Side-chain replacements in a minibinder against a bacterial transcriptional regulator

An aspartate flanked by leucines places a negative charge on a largely hydrophobic surface of the target, a transcriptional regulator from Thermodesulfobacteriota. The sequence used may be a single domain of that protein.

Target: MSQRAVEHCIGRLITDDQFRRMAGVSLSRACLQAGIDLTPAEINLLSLLDLGSLAQVSLCLDPGLHRTARRVGQ

Starting binder, 84 residues: SEREKKREEIADGIAGALLSYLEGMLSAKNEEEYKEAAKRMEGKKDYLLDEIKELPEETRERLRKALDELFDKLAEKVEERFRQ

This is the structural model for those sequences.
């Protein structure tokens, strides 16, 4: 089990809205397209995470707090 | 950008805490070890909130509530697996 890859995936689920939405359809496919190499056991582990709650965490970190100058067009 | 870098630093901390929680909870062999892992998670949550003191208090409170919900739902699913 690769702790680095798992931690990286969780970080992407928090910070990357598109990755998180794709993971809502298929975490395995989202990881494949992002080049995140997880085992089936690791994917099953991460499926325990509530993506709606992760989206709320992401909102607290991004909009209305510290908007970047490049939000438009990104 | 500096904001993007800060956001990622906070997200990395949260990700590390979640991974540590999952490992502790899934390795628990009995209810005592499960309770110990849950107590450690509460401490990690508090530590994360202390590290982000530079955020406005309103924002920190919203983040606290979001983290509470995230960890509560995760603990519920882990408990279901443990009791099976």
């Amino acid at each position: 089990m690769s702790q680095r890859a798992v931690e990286h995936c969780i970080g992407r689920l928090i910070t990357d809205d598109q990755f998180r939405r794709m993971a809502g359809v298929s975490l395995s496919r989202a990881c494949l397209q992002a080049g995140i190499d997880l085992t089936p056991a690791e994917i099953n582990l991460l499926s325990l995470l509530d993506l709606g709650s992760l989206a709320q965490v992401s909102l607290c970190l991004d909009p209305g707090l510290h908007r970047t100058a490049r939000r438009v067009g990104q | 950008s500096e904001r993007e870098k800060k956001r990622e630093e906070i997200a990395d901390g949260i990700a590390g805490a979640l991974l540590s929680y999952l490992e502790g909870m899934l390795s628990a062999k009995n209810e005592e070890e499960y309770k110990e892992a849950a107590k450690r998670m509460e401490g990690k949550k508090d530590y994360l909130l202390d590290e982000i003191k530079e955020l406005p208090e309103e924002t920190r409170e919203r983040l606290r509530k979001a983290l509470d919900e995230l960890f509560d739902k995760l603990a519920e699913k882990v408990e279901e697996r443990f009791r099976q």

The aspartate, target Asp50, lies in a loop and forms a salt bridge with binder Lys73. The binder's first helix covers target Val6, Ile10 and Ile14, while its third runs along the stretch from target Leu48 to Cys60. All structures and outcomes here are computed predictions, and real binding may differ. Each step makes replacements in the template, the best design so far, and is judged against it.

1. K53R alters a binder loop lysine that has no lasting contact with the target. The ranking is about the same, and the template is kept. Arginine makes no steady contact either, so this exchange of positive side chains probably goes unfelt at the interface.

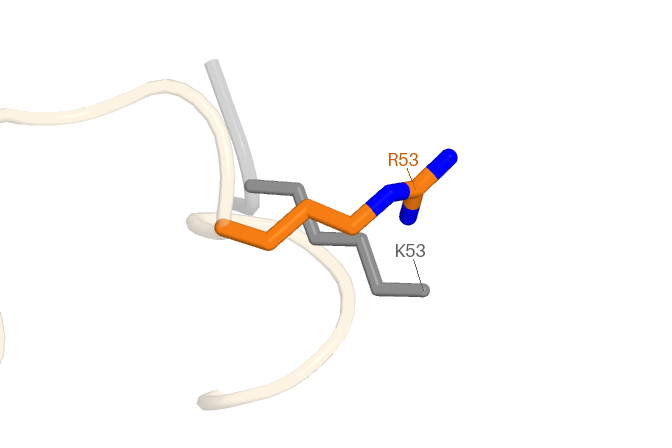
K53R, with the old side chain gray and the new one orange; target residues, blue in close-ups, are too distant to be drawn here. Throughout, dashed lines are the polar contacts of just the one model drawn; the description keeps to bonds found in a majority of the models.

2. L18E puts an acid in the first helix, where the leucine touches target Ile10 and Leu49. The variant ranks better and becomes the template. Glu18 touches the same residues, presumably through its methylene groups. Elsewhere, binder Phe82 reaches target Leu48, while contacts with target Asp62 and Val57 drop away. These changes do not explain why a charge is favored beside hydrophobic partners.

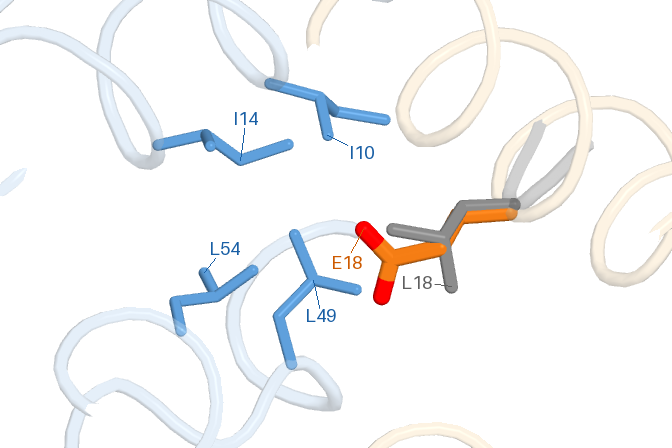
L18E beside target Ile10, Ile14, Leu49 and Leu54.

3. E58I replaces a third-helix glutamate that has no stable partner on the target. The result is roughly a tie, so Glu58 stays. Isoleucine also finds no partner, which suggests that hydrophobic surface adds little unless the target can bury it.

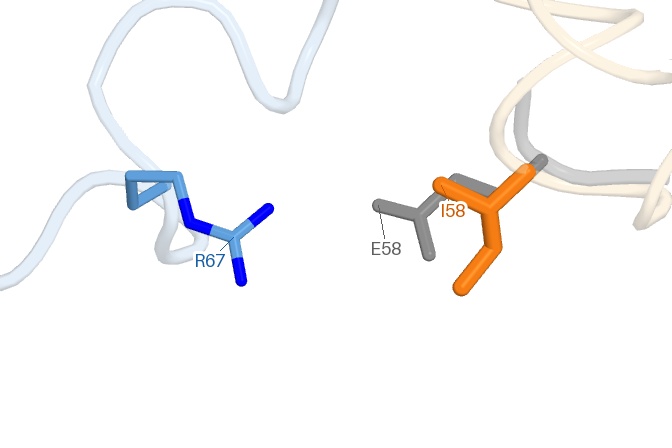
E58I with target Arg67.

4. K77L removes the charge from a third-helix position where lysine rests against target Leu48. This design ranks far worse and is set aside. Leu77 still meets target Leu48, but binder Leu74 no longer does. A long, positive side chain may be better suited to lying across that leucine with the acidic target Asp50 nearby.

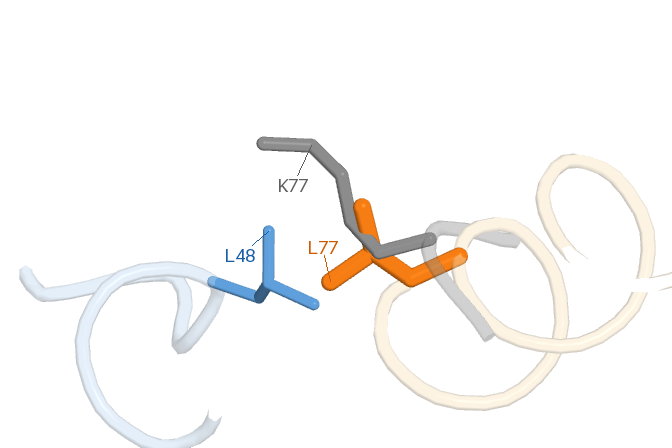
K77L next to target Leu48.

5. A11L enlarges a first-helix alanine that sits against target Ile14. It ranks worse, and the alanine is retained. Leucine reaches target Thr15 and Leu61 as well as Ile14, but binder Arg7 loses its contact with Thr15, including a hydrogen bond to the backbone. The added bulk seems to gain its contacts at a neighbor's expense.

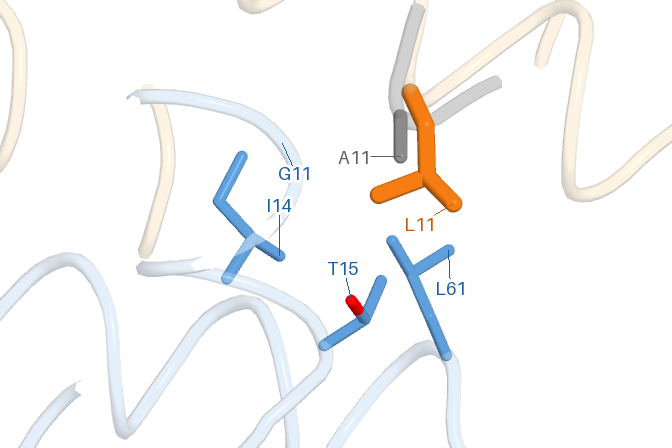
A11L among target Gly11, Ile14, Thr15 and Leu61.

6. E18D removes a methylene from the binder glutamate that touches target Ile10 and Leu49. The variant ranks far worse, leaving Glu18 in place. The binder cannot be placed reliably on the target, so there are no new contacts to read. Since the charge is unchanged, length probably matters: aspartate may hold its carboxylate too near the hydrophobic surface, and it is also a poorer helix former.

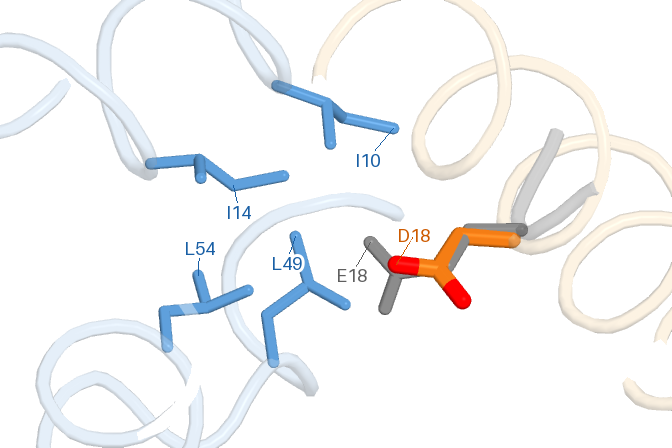
E18D with target Ile10, Ile14, Leu49 and Leu54.

7. I10Y/K77R changes both contact helices, where binder Ile10 touches target Leu61 and binder Lys77 touches target Leu48. The pair ranks better, and both replacements enter the template. Tyr10 stays on Leu61. Arg77 keeps the Leu48 contact, donates hydrogen bonds to the backbone of target Leu48 and Leu49, and forms a salt bridge with target Asp50. Its broad guanidinium group plausibly suits the loop's exposed oxygens, but neither replacement is tested alone, so the credit cannot be assigned.

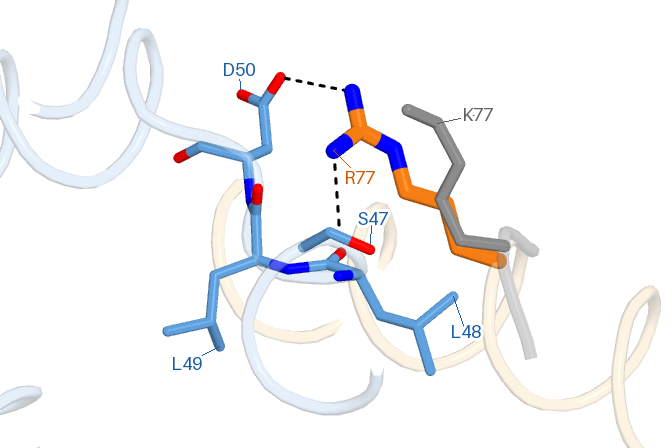
K77R alongside target Ser47, Leu48, Leu49 and Asp50.

8. R62Q neutralizes a third-helix arginine that only grazes target Cys60. The design ranks worse and is not carried forward. Glutamine is just as peripheral, and binder Leu26 gains a contact with target Leu45. The contacts offer no clear reason for the decline.

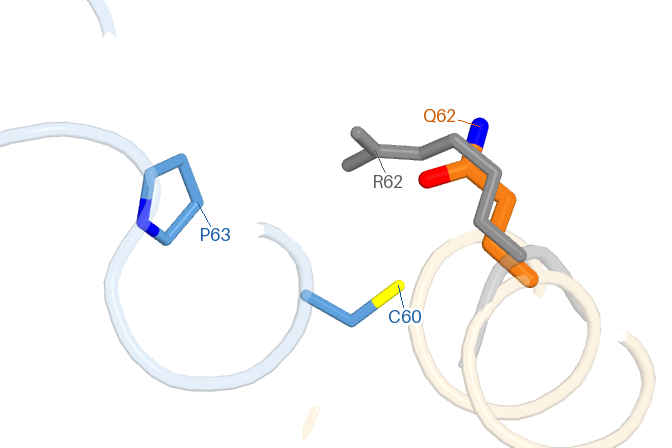
R62Q near target Cys60 and Pro63.

9. A66T introduces a branched side chain where a third-helix alanine lies against target Gln56 and Val57. Threonine ranks far worse, so the template keeps alanine. Thr66 has the same partners, but the surrounding contacts rearrange: binder Leu63 trades target Leu61 for Val57, binder Leu67 leaves Val57, and binder Glu18 leaves target Leu49. The helices probably approach too closely here to accept a branch without adjusting.

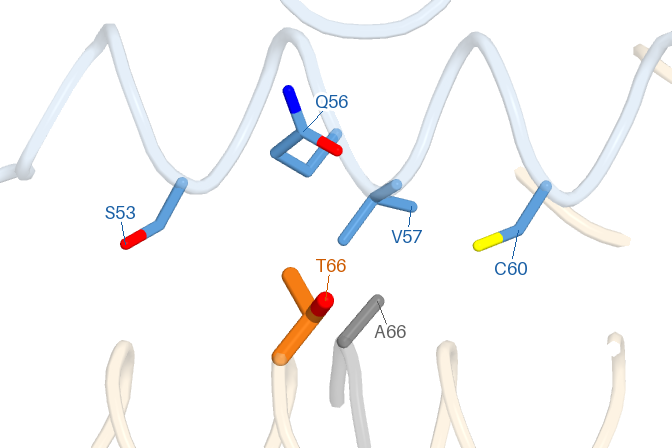
A66T facing target Ser53, Gln56, Val57 and Cys60.

10. A15I adds bulk to the first helix, where alanine contacts target Ile10. The result ranks far worse and is discarded. Ile15 meets target Glu7 and Gly11 instead, and the binder shifts, separating its Ala11 from target Ile14 and its Glu18 from target Leu49. Isoleucine appears to act as a wedge in a space sized for a methyl group.

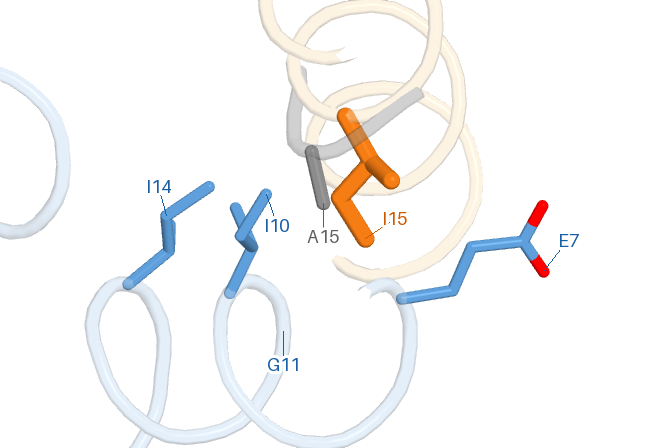
A15I with target Glu7, Ile10, Gly11 and Ile14.

11. D12E lengthens a first-helix aspartate in marginal contact with target Glu7. The ranking hardly moves, and the template stands. Glutamate likewise only brushes Glu7, so the extra length probably extends into solvent.

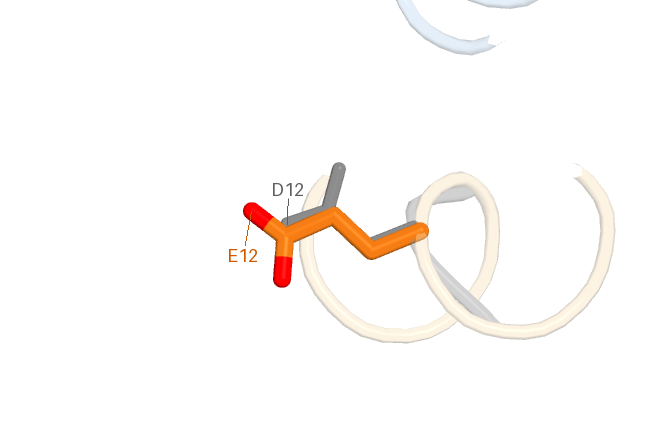
D12E, with no target residue near enough to be drawn.

12. V78A trims a third-helix valine that scarcely reaches target Leu48. The smaller residue ranks better and joins the template. Ala78 is equally marginal, but binder Phe82, a helical turn away, regains the contact with target Leu48 that it lost in step 7. Removing the branch may give the aromatic ring room to settle.

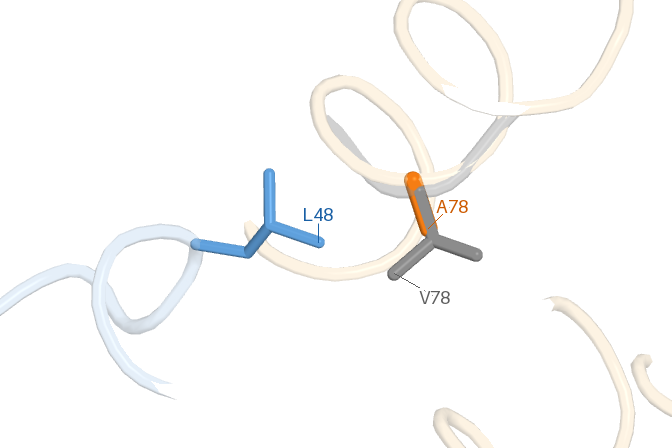
V78A beside target Leu48.

13. L19R places a positive charge where a first-helix leucine covers target Gln3, Val6 and Glu7. This variant ranks far worse, and Leu19 remains. Arginine keeps those partners and adds a salt bridge to Glu7, yet binder Phe82 comes off target Leu45 and Leu48, and binder Leu70 off target Val57. The ion pair apparently cannot repay the disturbed hydrophobic packing.

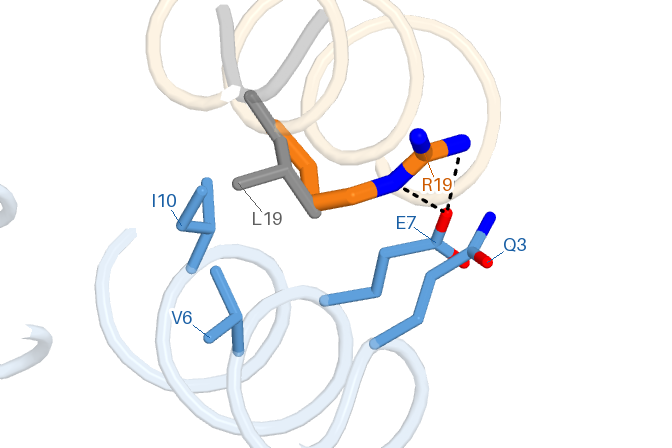
L19R among target Gln3, Val6, Glu7 and Ile10.

14. G16R gives a long side chain to a first-helix position where glycine lies just within reach of target Glu7. Against the template it ranks far worse, so glycine is kept. Arg16 forms a salt bridge with Glu7. Although some contacts appear elsewhere, binder Leu67 and Leu70 lose target Val57, and binder Glu18 loses target Leu49. As in step 13, engaging Glu7 may unseat the third helix.

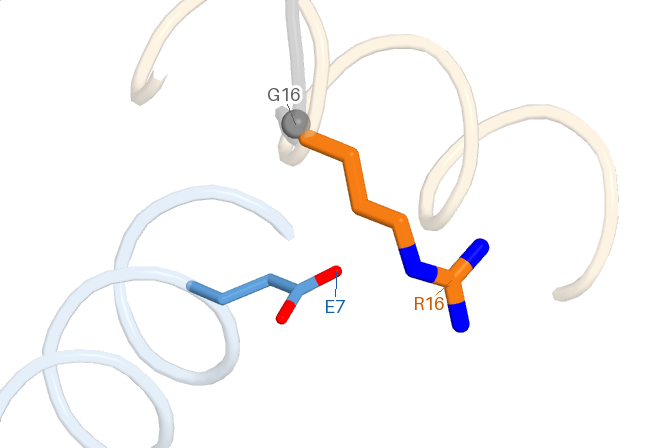
G16R and target Glu7.

15. E18L restores the starting leucine where the binder's glutamate now touches only target Leu49. The reversion ranks far worse and is dropped. Leucine contacts both target Ile10 and Leu49, but binder Leu22 parts from target Leu48, and binder Leu67 and Leu70 from target Val57. This agrees with step 2 and suggests that glutamate helps through the overall seating of the helices more than through its own contacts.

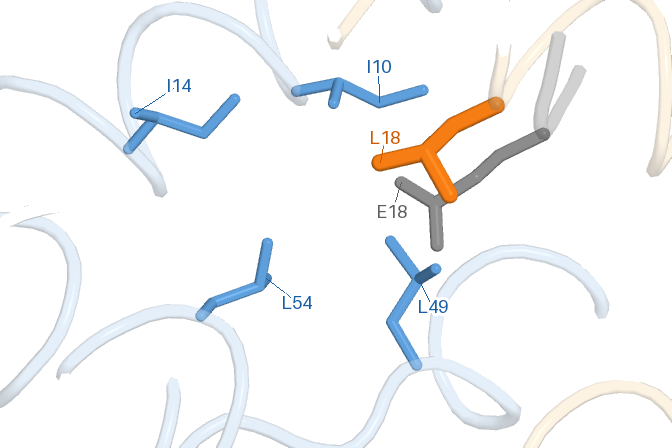
E18L beside target Ile10, Ile14, Leu49 and Leu54.

16. R3Q/E18L replaces both a first-helix arginine with no persistent target contact and the glutamate that touches target Leu49. Together they rank far worse, and neither is adopted. Binder Gln3 reaches target Pro63, while Leu18 again meets target Ile10 and Leu49, with the same losses as in step 15. E18L is probably enough to account for the result, and the effect of R3Q alone is unknown.

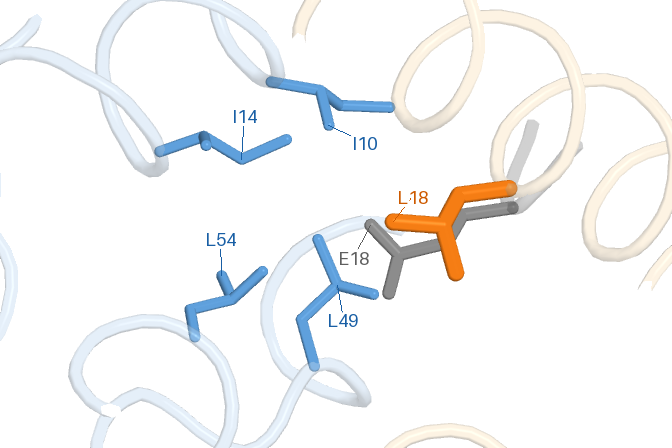
The E18L replacement of R3Q/E18L, with target Ile10, Ile14, Leu49 and Leu54.

17. L70I moves the branch point of a third-helix leucine nestled among target Ser53, Leu54 and Val57. The isomer ranks far worse, and the template is unchanged. Ile70 keeps Ser53 and Leu54 but misses Val57. Binder Arg77 also loses its hydrogen bond to target Leu49, and binder Glu69 comes near the like-charged target Asp50. With size and hydrophobicity nearly constant, shape is the likely cause.

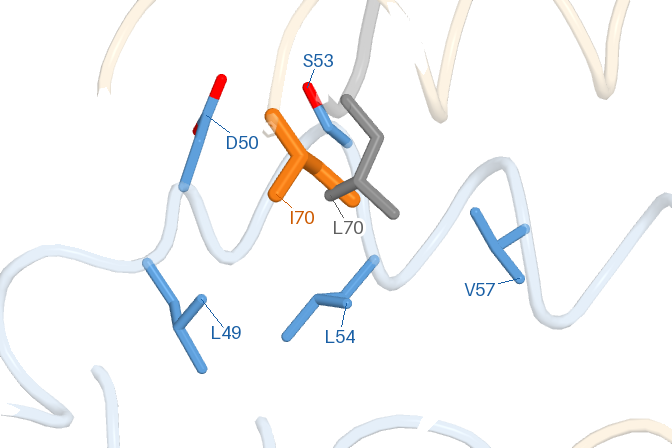
L70I with target Leu49, Asp50, Ser53, Leu54 and Val57.

18. A15Y sets an aromatic ring in place of the binder alanine that rests on target Ile10. It ranks far worse, and Ala15 is retained. No dependable arrangement of the complex emerges, so new contacts cannot be described. Taken with step 10, the result suggests that this position has no room for a large side chain.

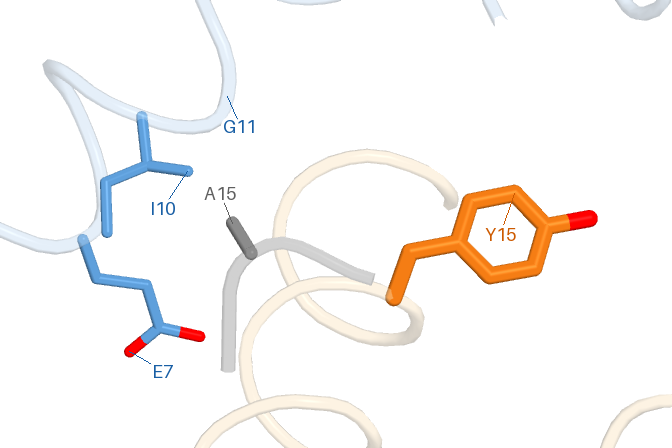
A15Y laid onto the template's pose, with target Glu7, Ile10 and Gly11.

The best design overall is the template from step 12, which carries I10Y/L18E/K77R/V78A. It ranks far better than the starting binder, and its interface is predicted with confidence.

Final binder: SEREKKREEYADGIAGAELSYLEGMLSAKNEEEYKEAAKRMEGKKDYLLDEIKELPEETRERLRKALDELFDKLAERAEERFRQ

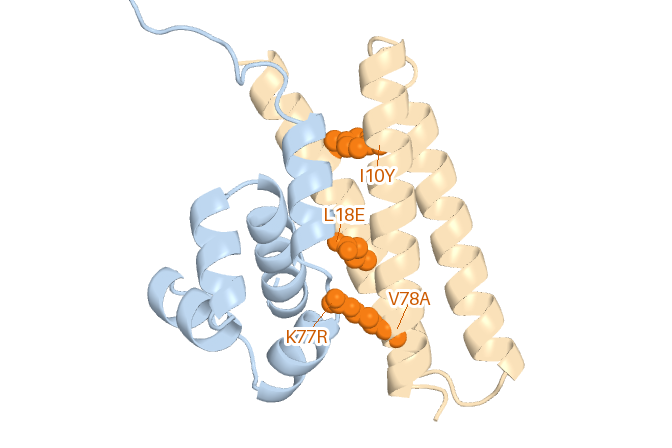
The whole final complex, with the target pale blue, the binder pale orange and the side chains that differ from the start as orange spheres.

Against this target, the predictions favor closely fitted hydrophobic helices with positive charge beside the aspartate loop. On the binder's first helix, Arg7 and Tyr10 meet target Leu61, Ile14 meets target Ile14, Leu19 covers target Val6, and Leu22 lies on target Leu45 and Leu48. On the third, Leu63, Leu67 and Leu70 follow the target helix around Val57, while Leu74, Arg81 and Phe82 gather at target Leu48. Binder Lys73 and Arg77 pair with target Asp50, and the arginine also bonds to the loop backbone, though its benefit is seen only together with Tyr10.

The predictions also favor alanine at binder positions 11, 15, 66 and 78, glutamate over leucine or aspartate at 18, and arginine over glutamine at 62. They argue against extra bulk where the helices approach closely, isoleucine at 70, leucine at 77, and arginine at 16 or 19, where a salt bridge to target Glu7 comes with lost packing elsewhere.